Maturing a Nanobody Against a Bacterial Hpt Domain, Mutation by Mutation

The target is an Hpt domain-containing protein from a Bacteroidales bacterium, and the sequence used here may be only one domain of it. Hpt domains are known for relaying phosphoryl groups in bacterial signalling. The binder is a nanobody, a single antibody domain that reaches its target mainly through three loops, CDR1, CDR2 and CDR3. Every structure and every outcome below was computed by prediction, and none was measured at the bench.

Target sequence: MNRKFKYVKLSYLKELSEESNDFIAEMINIFIRQVPVYITNMNKYLKDRNYEALNREAHTAKSSAMVFNMEETAEILKEIELTANDNNRNSISALISKAGNELNLACRELTDYLSEITNS

Starting nanobody sequence: QVQLQESGGGLVQAGGSLRLSCAASGSKYSFFIMGWYRQAPGKQREFVAISFLGSGYYAGSVKGRFTISRDNAKNTVYLQMNSLEPEDTAVYYCNVFDDGVSYWGQGTQVTVSA

Co-folded model of the target and the binder:
């Protein structure tokens, strides 16, 4: 790996895509578009006390993050998915903020990577 | 825990069509990535098609001839294979990726005769 990533590892995505840059770029673009949606929806469902929807959204975000091997971020999302309830809403809000920040930083890393593979 | 059941393989003449199905069970949620790989005798398993967040991606050799689709309510992925060629002869494997884990089916044989 030529790029130093803090949050992302591309090993699984490269294996999955058979190292096709077009496939890699499309998967990255989908992820970048979805991260704001995950964050917005998790906050909305927490505010609405809709824990079924919150759990589903956290699971989807976790699975999406695992395509990019974001194991620590995935553990935060797993905690949201498995534990959110009326008794811990402030704690869950903090976890959403922490996961959201890591997801956004991953998007910056991936955006930089996209510019490298399109300029090669 | 996750179980994959493949169907739809068989023998078909060149130019014909087949539709493969793979039903996945054992998870509360829809699987994030579902797809198809294939392995011809003496060759490595190769990517055929994958469904990711409502989009389908295809190997160059099958693009335009194969279509992947899914029914999330049934946790089932389909591969519609048109204009089949003898080079498509292989065992076709269903693959599901969820939460960092890949699951593989046992495979279904597709044989395309000249």
């Amino acid at each position: 790996m030529n790029r130093k990533f803090k949050y992302v590892k591309l090993s699984y995505l490269k294996e999955l895509s058979e190292e096709s840059n077009d496939f890699i770029a499309e998967m990255i673009n989908i992820f970048i578009r979805q991260v704001p949606v995950y964050i917005t929806n998790m906050n909305k469902y927490l505010k609405d006390r809709n824990y079924e929807a919150l759990n589903r959204e956290a699971h989807t975000a976790k699975s999406s993050a695992m395509v990019f091997n974001m194991e620590e971020t995935a553990e935060i999302l797993k905690e949201i998915e498995l534990t959110a309830n009326d008794n811990n809403r402030n704690s869950i809000s903090a976890l959403i903020s922490k996961a959201g920040n890591e997801l956004n930083l991953a998007c910056r890393e991936l955006t930089d990577y996209l510019s490298e593979i399109t300029n090669s | 825990q996750v179980q994959l059941q493949e169907s739809g393989g068989g023998l078909v003449q060149a130019g014909g069509s087949l539709r493969l199905s793979c039903a996945a069970s054992g998870s509360k949620y829809s699987f994030f990535i579902m797809g198809w790989y294939r392995q011809a005798p003496g060759k490595q398993r190769e990517f055929v098609a994958i469904s990711f967040l409502g989009s389908g991606y295809y190997a160059g050799s099958v693009k335009g001839r194969f279509t992947i689709s899914r029914d999330n309510a049934k946790n089932t992925v389909y591969l519609q294979m048109n204009s089949l060629e003898p080079e498509d002869t292989a065992v076709y494997y269903c693959n599901v990726f969820d939460d960092g884990v890949s699951y593989w089916g046992q495979g279904t044989q597709v044989t395309v005769s000249a």

Residues are numbered sequentially along each chain as shown, not by an antibody scheme.

The site lies almost entirely on helices. A nonpolar stretch includes the target's Leu16, Phe23, Met27, Ile30, Met66 and Val67, with Tyr12 at its edge. Beside it lies a more polar patch: His59, Thr60, Lys62, Ser63 and Ser64. Charged residues, among them Glu18, Glu26, Arg33, Arg56 and Glu81, are scattered around. In the starting model, CDR2 of the binder covered Phe23, Met27 and Ile30, CDR1 sat over the polar patch, and CDR3 reached both regions. Each mutant below was built on the running best and compared with it.

The first mutant carried Phe52Met, in CDR2. Following this mutation, the complex with the target was predicted to be equally stable, so the starting design remained the running best. Phe52 had rested on the target's Met27 and Ile30, and Met52 touched the same pair. Both side chains are large and nonpolar, which probably explains the even result.

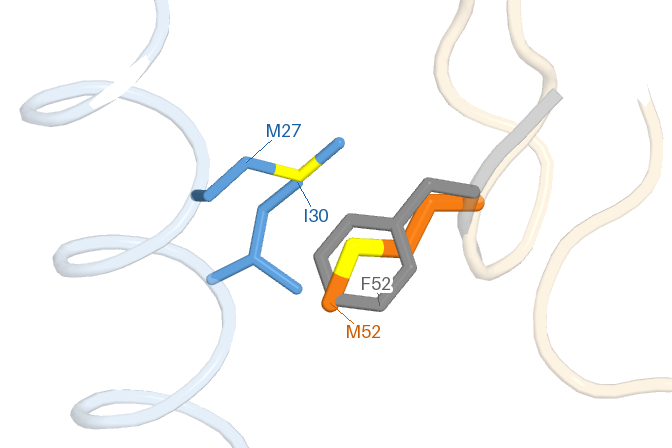
Binder mutation Phe52Met beside target residues Met27 and Ile30, with the old side chain in gray, the new one in orange and the target in blue. Dashes in these pictures mark polar contacts in a single prediction; the text follows the consensus of the predictions, so the two can differ.

Next came Leu53Thr, also in CDR2. Binding was evaluated computationally for this mutation, which was predicted neither to help nor to hurt, and the running best stayed as it was. Leu53 had leaned on the target's Ile30 and Gln34, whereas the shorter Thr53 kept no lasting contact. Elsewhere, the backbone of the binder's Asp99 gained a hydrogen bond to target Ser63, which may have offset the loss.

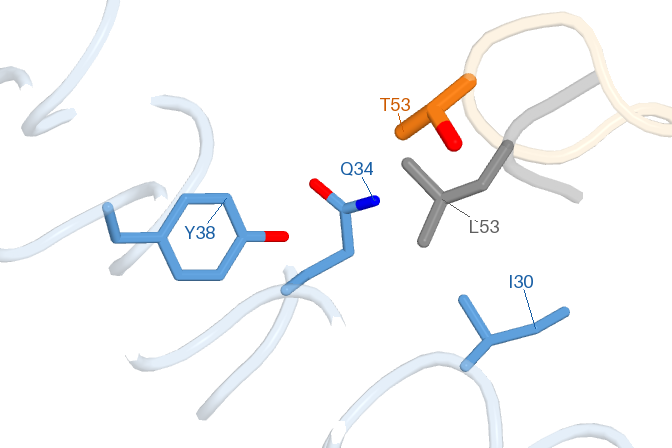
Binder mutation Leu53Thr near target residues Ile30, Gln34 and Tyr38.

Tyr57Gly altered the far end of CDR2. With this mutation adopted, the target was predicted to be held more weakly, and the mutant was set aside. Tyr57 had lain against the target's Phe23 and Glu26. Glycine has no side chain to replace it, and that is the likely reason for the loss. In CDR3, Asp98 also lost its hydrogen bond to target Ser63.

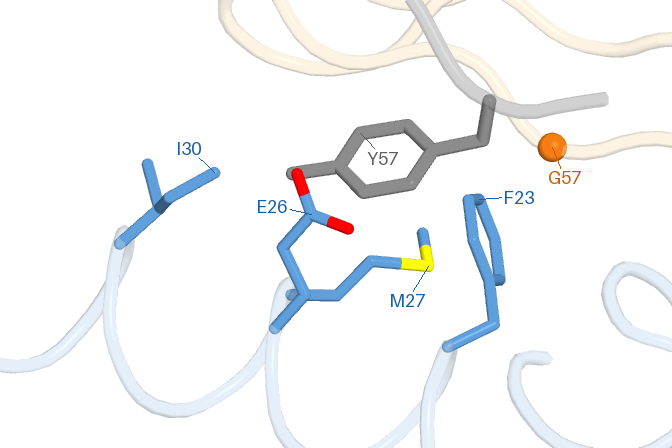
Binder mutation Tyr57Gly near target residues Phe23, Glu26, Met27 and Ile30.

Phe97Thr moved attention to CDR3. With this mutation applied to the binder, binding was predicted to go down, so the running best was kept. Phe97 had touched the target's Tyr12, Met66 and Val67. Thr97 kept Tyr12, adding a hydrogen bond to it, but lost the other two. A small, partly polar side chain is probably a poor substitute for a large aromatic one on this nonpolar surface.

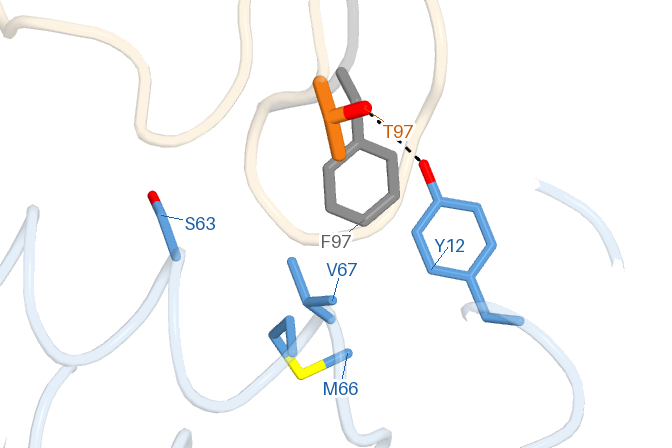
Binder mutation Phe97Thr near target residues Tyr12, Ser63, Met66 and Val67.

Tyr57Ile returned to the end of CDR2. Following this mutation, the complex with the target was predicted to be more stable, and the mutant became the running best. Tyr57 had touched the target's Phe23 and Glu26; Ile57 kept both and added Met27 and Ile30. A wholly nonpolar side chain probably suits these neighbors better than tyrosine, with its hydroxyl group.

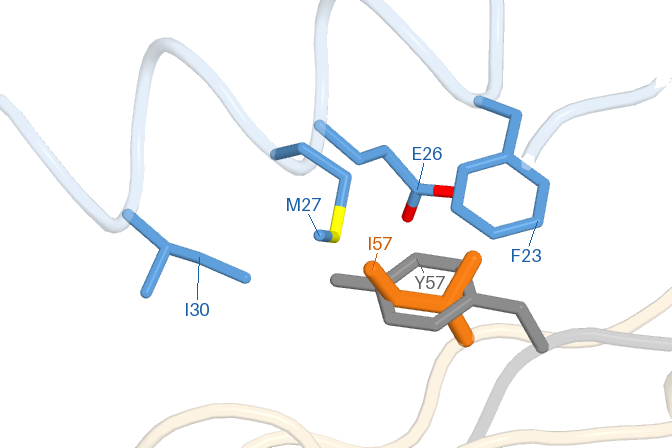
Binder mutation Tyr57Ile near target residues Phe23, Glu26, Met27 and Ile30.

Phe97Leu, in CDR3, was then built on the design carrying Ile57. Binding was evaluated computationally for this mutation, which was predicted to hurt, so the running best was unchanged. Leu97 touched only the target's Tyr12, giving up Met66 and Val67. Since leucine is nonpolar too, its smaller size is the likelier cause. Two hydrogen bonds from Asp98 and Asp99 to target Ser63 also disappeared.

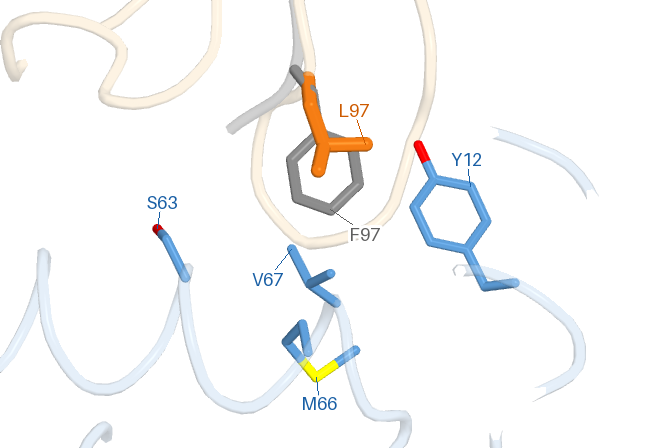
Binder mutation Phe97Leu near target residues Tyr12, Ser63, Met66 and Val67.

Phe32His changed CDR1, over the polar patch. With this mutation adopted, the target was predicted to be held equally tightly, and the running best stayed in place. Phe32 had spread across the target's Thr60, Ser63, Ser64 and Val67. His32 touched Thr60 alone but formed a hydrogen bond with it. That polar contact may have made up for the lost area.

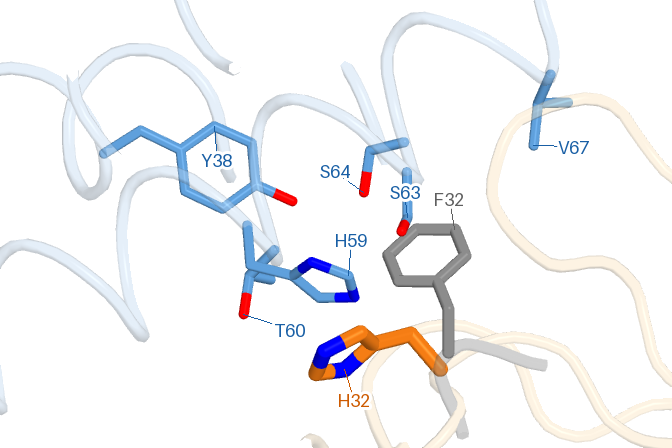
Binder mutation Phe32His near target residues Tyr38, His59, Thr60, Ser63, Ser64 and Val67.

Phe32Ser was tried at the same position. With this mutation applied to the binder, binding was predicted to go up, and the mutant became the running best. Ser32 gave up the broad contact of Phe32 and kept only target Ser63, now with a hydrogen bond. Nearby, the binder's Ile33 came to rest on target Val67, and Asp99 on Lys62. A small polar side chain probably fits this polar patch well, though the contacts alone do not show why it should beat histidine.

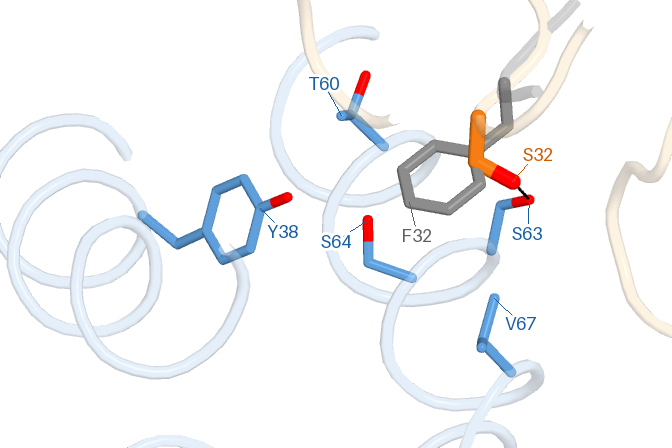
Binder mutation Phe32Ser near target residues Tyr38, Thr60, Ser63, Ser64 and Val67.

The next mutant combined three mutations: Ser32Tyr in CDR1, with Phe52Met and Ile57Tyr in CDR2. Following these mutations, the complex with the target was predicted to be less stable, and the running best was retained. Tyr32 touched the target's Thr60, Ser63, Ser64 and Val67, a wider reach than Ser32 had. Met52 kept Met27 and Ile30, while Tyr57 lost that same pair. The reversal at position 57 may have contributed, but the three effects cannot be separated here.

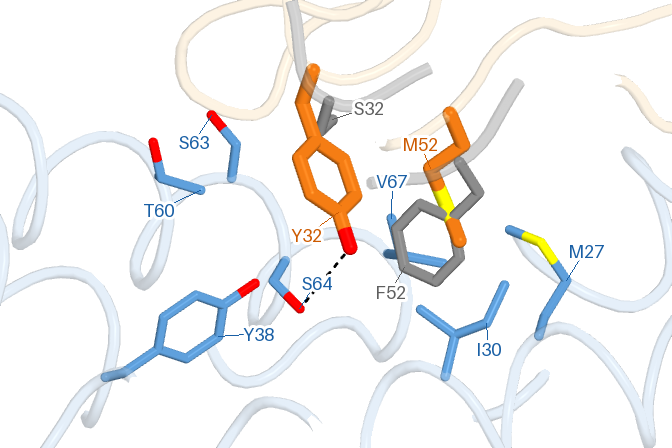
Binder mutations Ser32Tyr and Phe52Met near target residues Met27, Ile30, Tyr38, Thr60, Ser63, Ser64 and Val67.

Another triple mutant joined Tyr29His in CDR1 to Phe52Tyr and Ile57Arg in CDR2. Binding was evaluated computationally for the set, which was predicted to hurt badly, so nothing was carried forward. His29 kept the target's Arg56 and His59 and gained a hydrogen bond to Glu81, and Tyr52 still touched Met27 and Ile30. Arg57 kept only Phe23 of the four residues Ile57 had touched. A charged side chain is probably unwelcome among nonpolar neighbors, although the combination hides each mutation's share.

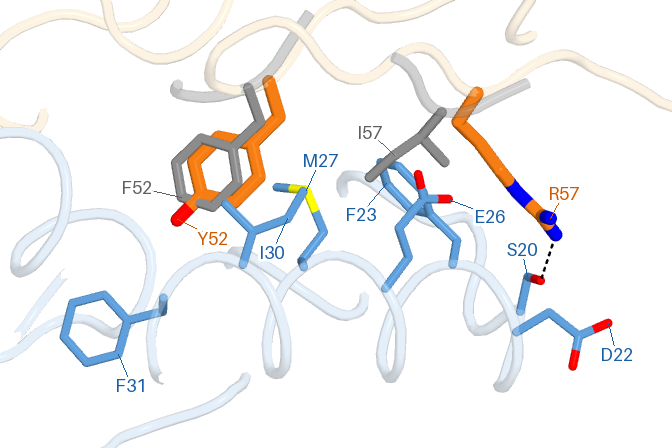
Binder mutations Phe52Tyr and Ile57Arg near target residues Ser20, Asp22, Phe23, Glu26, Met27, Ile30 and Phe31.

Ser32Asn and Ile33Tyr in CDR1 were then combined with Asp98Ser in CDR3. With these mutations adopted, the target was predicted to be held more tightly, and the mutant became the running best. Asn32 replaced the bond to target Ser63 with hydrogen bonds to the backbone of Thr60 and to Ser64. Tyr33 exchanged Val67 for Leu16, Phe23 and Met27. Ser98 lost the hydrogen bonds Asp98 had made to His59 and Ser63. The wider aromatic contact of Tyr33 may have outweighed that loss, but no single mutation can be given the credit.

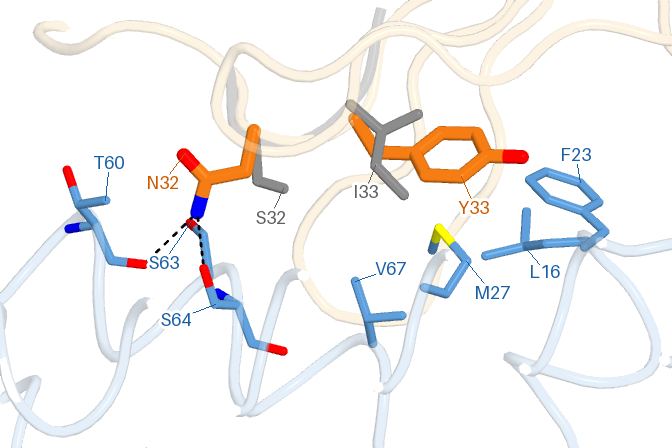
Binder mutations Ser32Asn and Ile33Tyr near target residues Leu16, Phe23, Met27, Thr60, Ser63, Ser64 and Val67.

Asn32Tyr and Tyr33Leu in CDR1 were next joined by Ser102Thr in CDR3. With these mutations applied to the binder, binding was predicted to go down sharply, and the running best stood. Tyr32 held Thr60 through a hydrogen bond but lost Ser64. Leu33 kept the target's Leu16 and Met27 and gained Val67, but lost Phe23. Thr102 formed a new hydrogen bond to Tyr12. This mutant alone could not show which change did the damage.

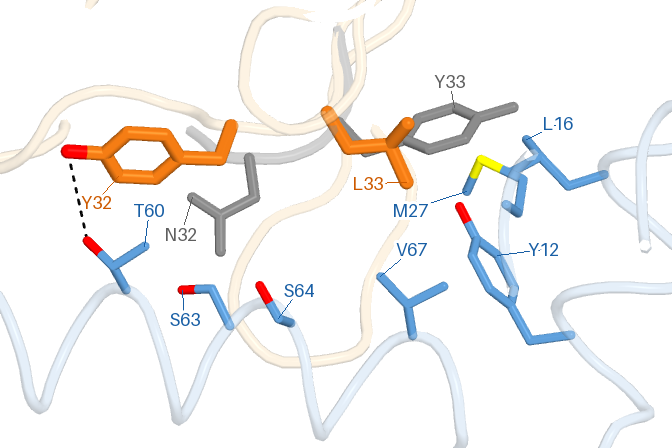
Binder mutations Tyr33Leu and Asn32Tyr near target residues Tyr12, Leu16, Met27, Thr60, Ser63, Ser64 and Val67.

Asn32Tyr was then tested alone. Following this mutation, the complex with the target was predicted to be far less stable, and the running best remained. Tyr32 still touched target Thr60, but both hydrogen bonds of Asn32, to the Thr60 backbone and to Ser64, were gone. A bulky aromatic ring is probably a poor replacement for a compact polar side chain here.

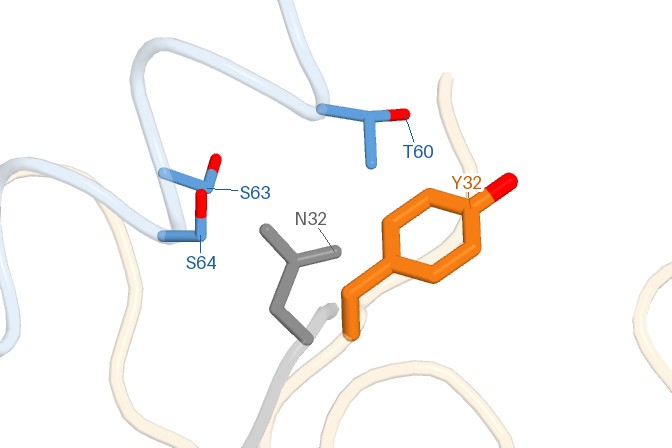
Binder mutation Asn32Tyr near target residues Thr60, Ser63 and Ser64.

A further mutant combined Tyr29His and Asn32Tyr in CDR1 with Ser55Asp in CDR2. Binding was evaluated computationally for the set, which was predicted to hurt severely, leaving the running best as it was. Asp55 formed a salt bridge with target Arg33, and Tyr32 a hydrogen bond with Thr60, while His29 kept only His59. The result matches the heavy cost of Asn32Tyr alone, which the new salt bridge evidently did not repay.

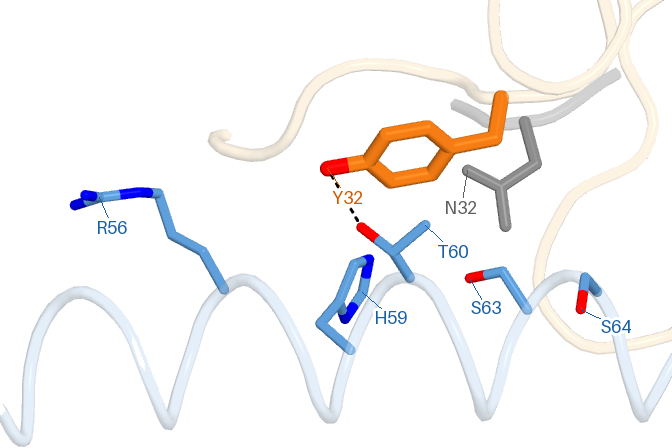
Binder mutation Asn32Tyr near target residues Arg56, His59, Thr60, Ser63 and Ser64.

Phe52Val went back to the middle of CDR2. With this mutation adopted, the target was predicted to be held more weakly, so Phe52 was kept. Val52 still met the target's Met27 and Ile30 but lost Val67, and the binder's Tyr33 moved off Leu16 and Phe23. Valine is nonpolar but probably too small to fill the space of phenylalanine.

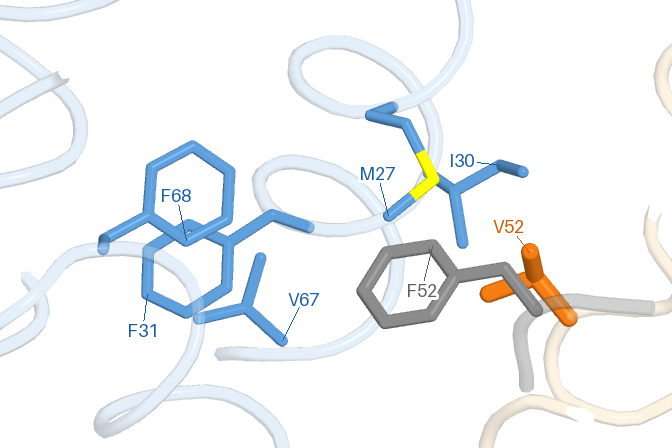
Binder mutation Phe52Val near target residues Met27, Ile30, Phe31, Val67 and Phe68.

Tyr33Met tested CDR1 by a single change. With this mutation applied to the binder, binding was predicted to go down, and Tyr33 stayed. Met33 touched the target's Tyr12, Leu16, Met27 and Val67, more residues than before, but lost Phe23. The contact of the binder's Tyr37 with Glu18 went too. The loss of an aromatic side chain next to Phe23 may matter more than the number of neighbors.

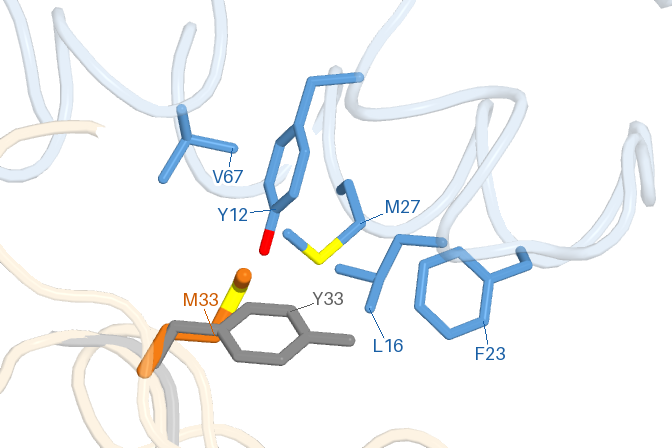
Binder mutation Tyr33Met near target residues Tyr12, Leu16, Phe23, Met27 and Val67.

Ser55Asp was next examined alone in CDR2. Following this mutation, the complex with the target was predicted to be equally stable, and the running best did not change. Asp55 kept the contact with target Ile30 and added a salt bridge with Arg33, as opposite charges allow. The contacts do not explain why this brought no gain.

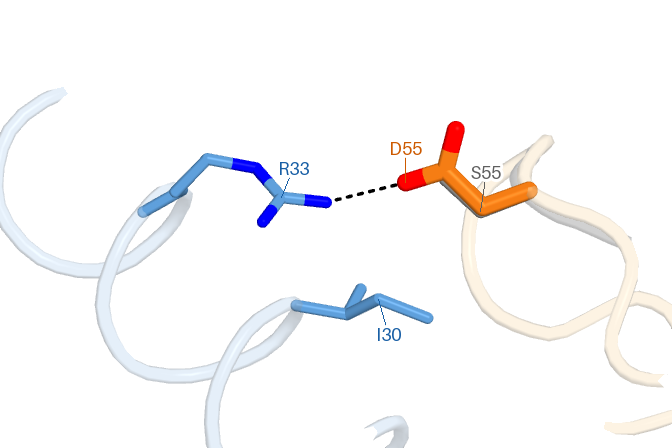
Binder mutation Ser55Asp near target residues Ile30 and Arg33.

Tyr29His, in CDR1, was likewise tested alone. Binding was evaluated computationally for this mutation, which was predicted neither to help nor to hurt, so Tyr29 was retained. Tyr29 had rested on the target's Asn55, Arg56 and His59. His29 kept only His59 but gained a hydrogen bond to Glu81, a plausible exchange of area for polarity.

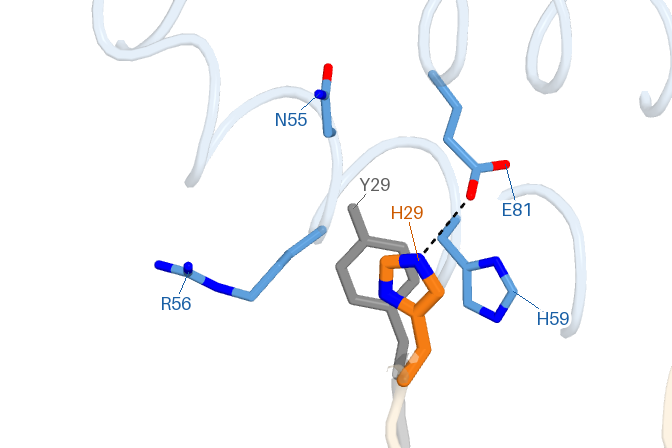
Binder mutation Tyr29His near target residues Asn55, Arg56, His59 and Glu81.

The overall best was therefore the mutant that brought in Asn32, Tyr33 and Ser98 on top of Ile57. It was predicted to bind far better than the starting design, with a confidently modelled interface.

Final nanobody sequence: QVQLQESGGGLVQAGGSLRLSCAASGSKYSFNYMGWYRQAPGKQREFVAISFLGSGIYAGSVKGRFTISRDNAKNTVYLQMNSLEPEDTAVYYCNVFSDGVSYWGQGTQVTVSA

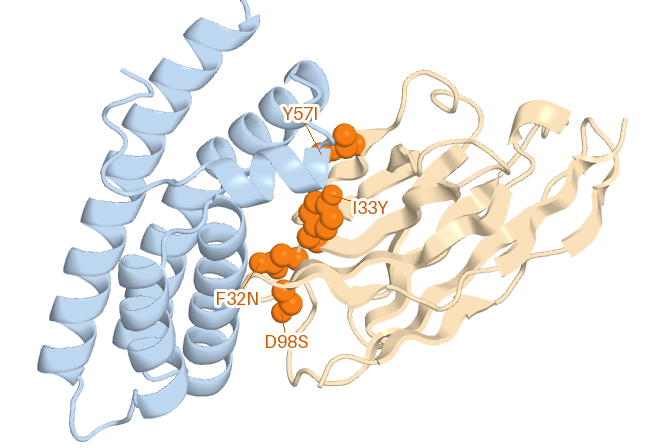
The whole final complex, with the target in pale blue, the binder in pale orange and the side chains that differ from the start as orange spheres.

What this target wants, as far as the predictions go, is a nonpolar core with a small polar contact beside it. At binder position 57, they favor isoleucine over tyrosine or glycine, against the target's Phe23, Met27 and Ile30; arginine is best avoided, though it was tried only in company. Position 97 favors phenylalanine, since both threonine and leucine weakened predicted binding. Position 52 wants a large nonpolar side chain: methionine matched phenylalanine in the starting design, while valine fell short later. Position 33 favors tyrosine over methionine, beside Leu16, Phe23 and Met27.

Position 32 faces the polar patch and favors a small polar residue, serine or asparagine, though asparagine's own share was never isolated. Tyrosine there should be avoided. Positions 29 and 55 accepted histidine and aspartate without predicted gain or loss, and position 53 accepted threonine in the starting design. The value of Ser98 remains open, because it was tested only alongside other mutations. One broader lesson is that a new hydrogen bond or salt bridge did not reliably improve the prediction, least of all when it cost nonpolar contact in the core.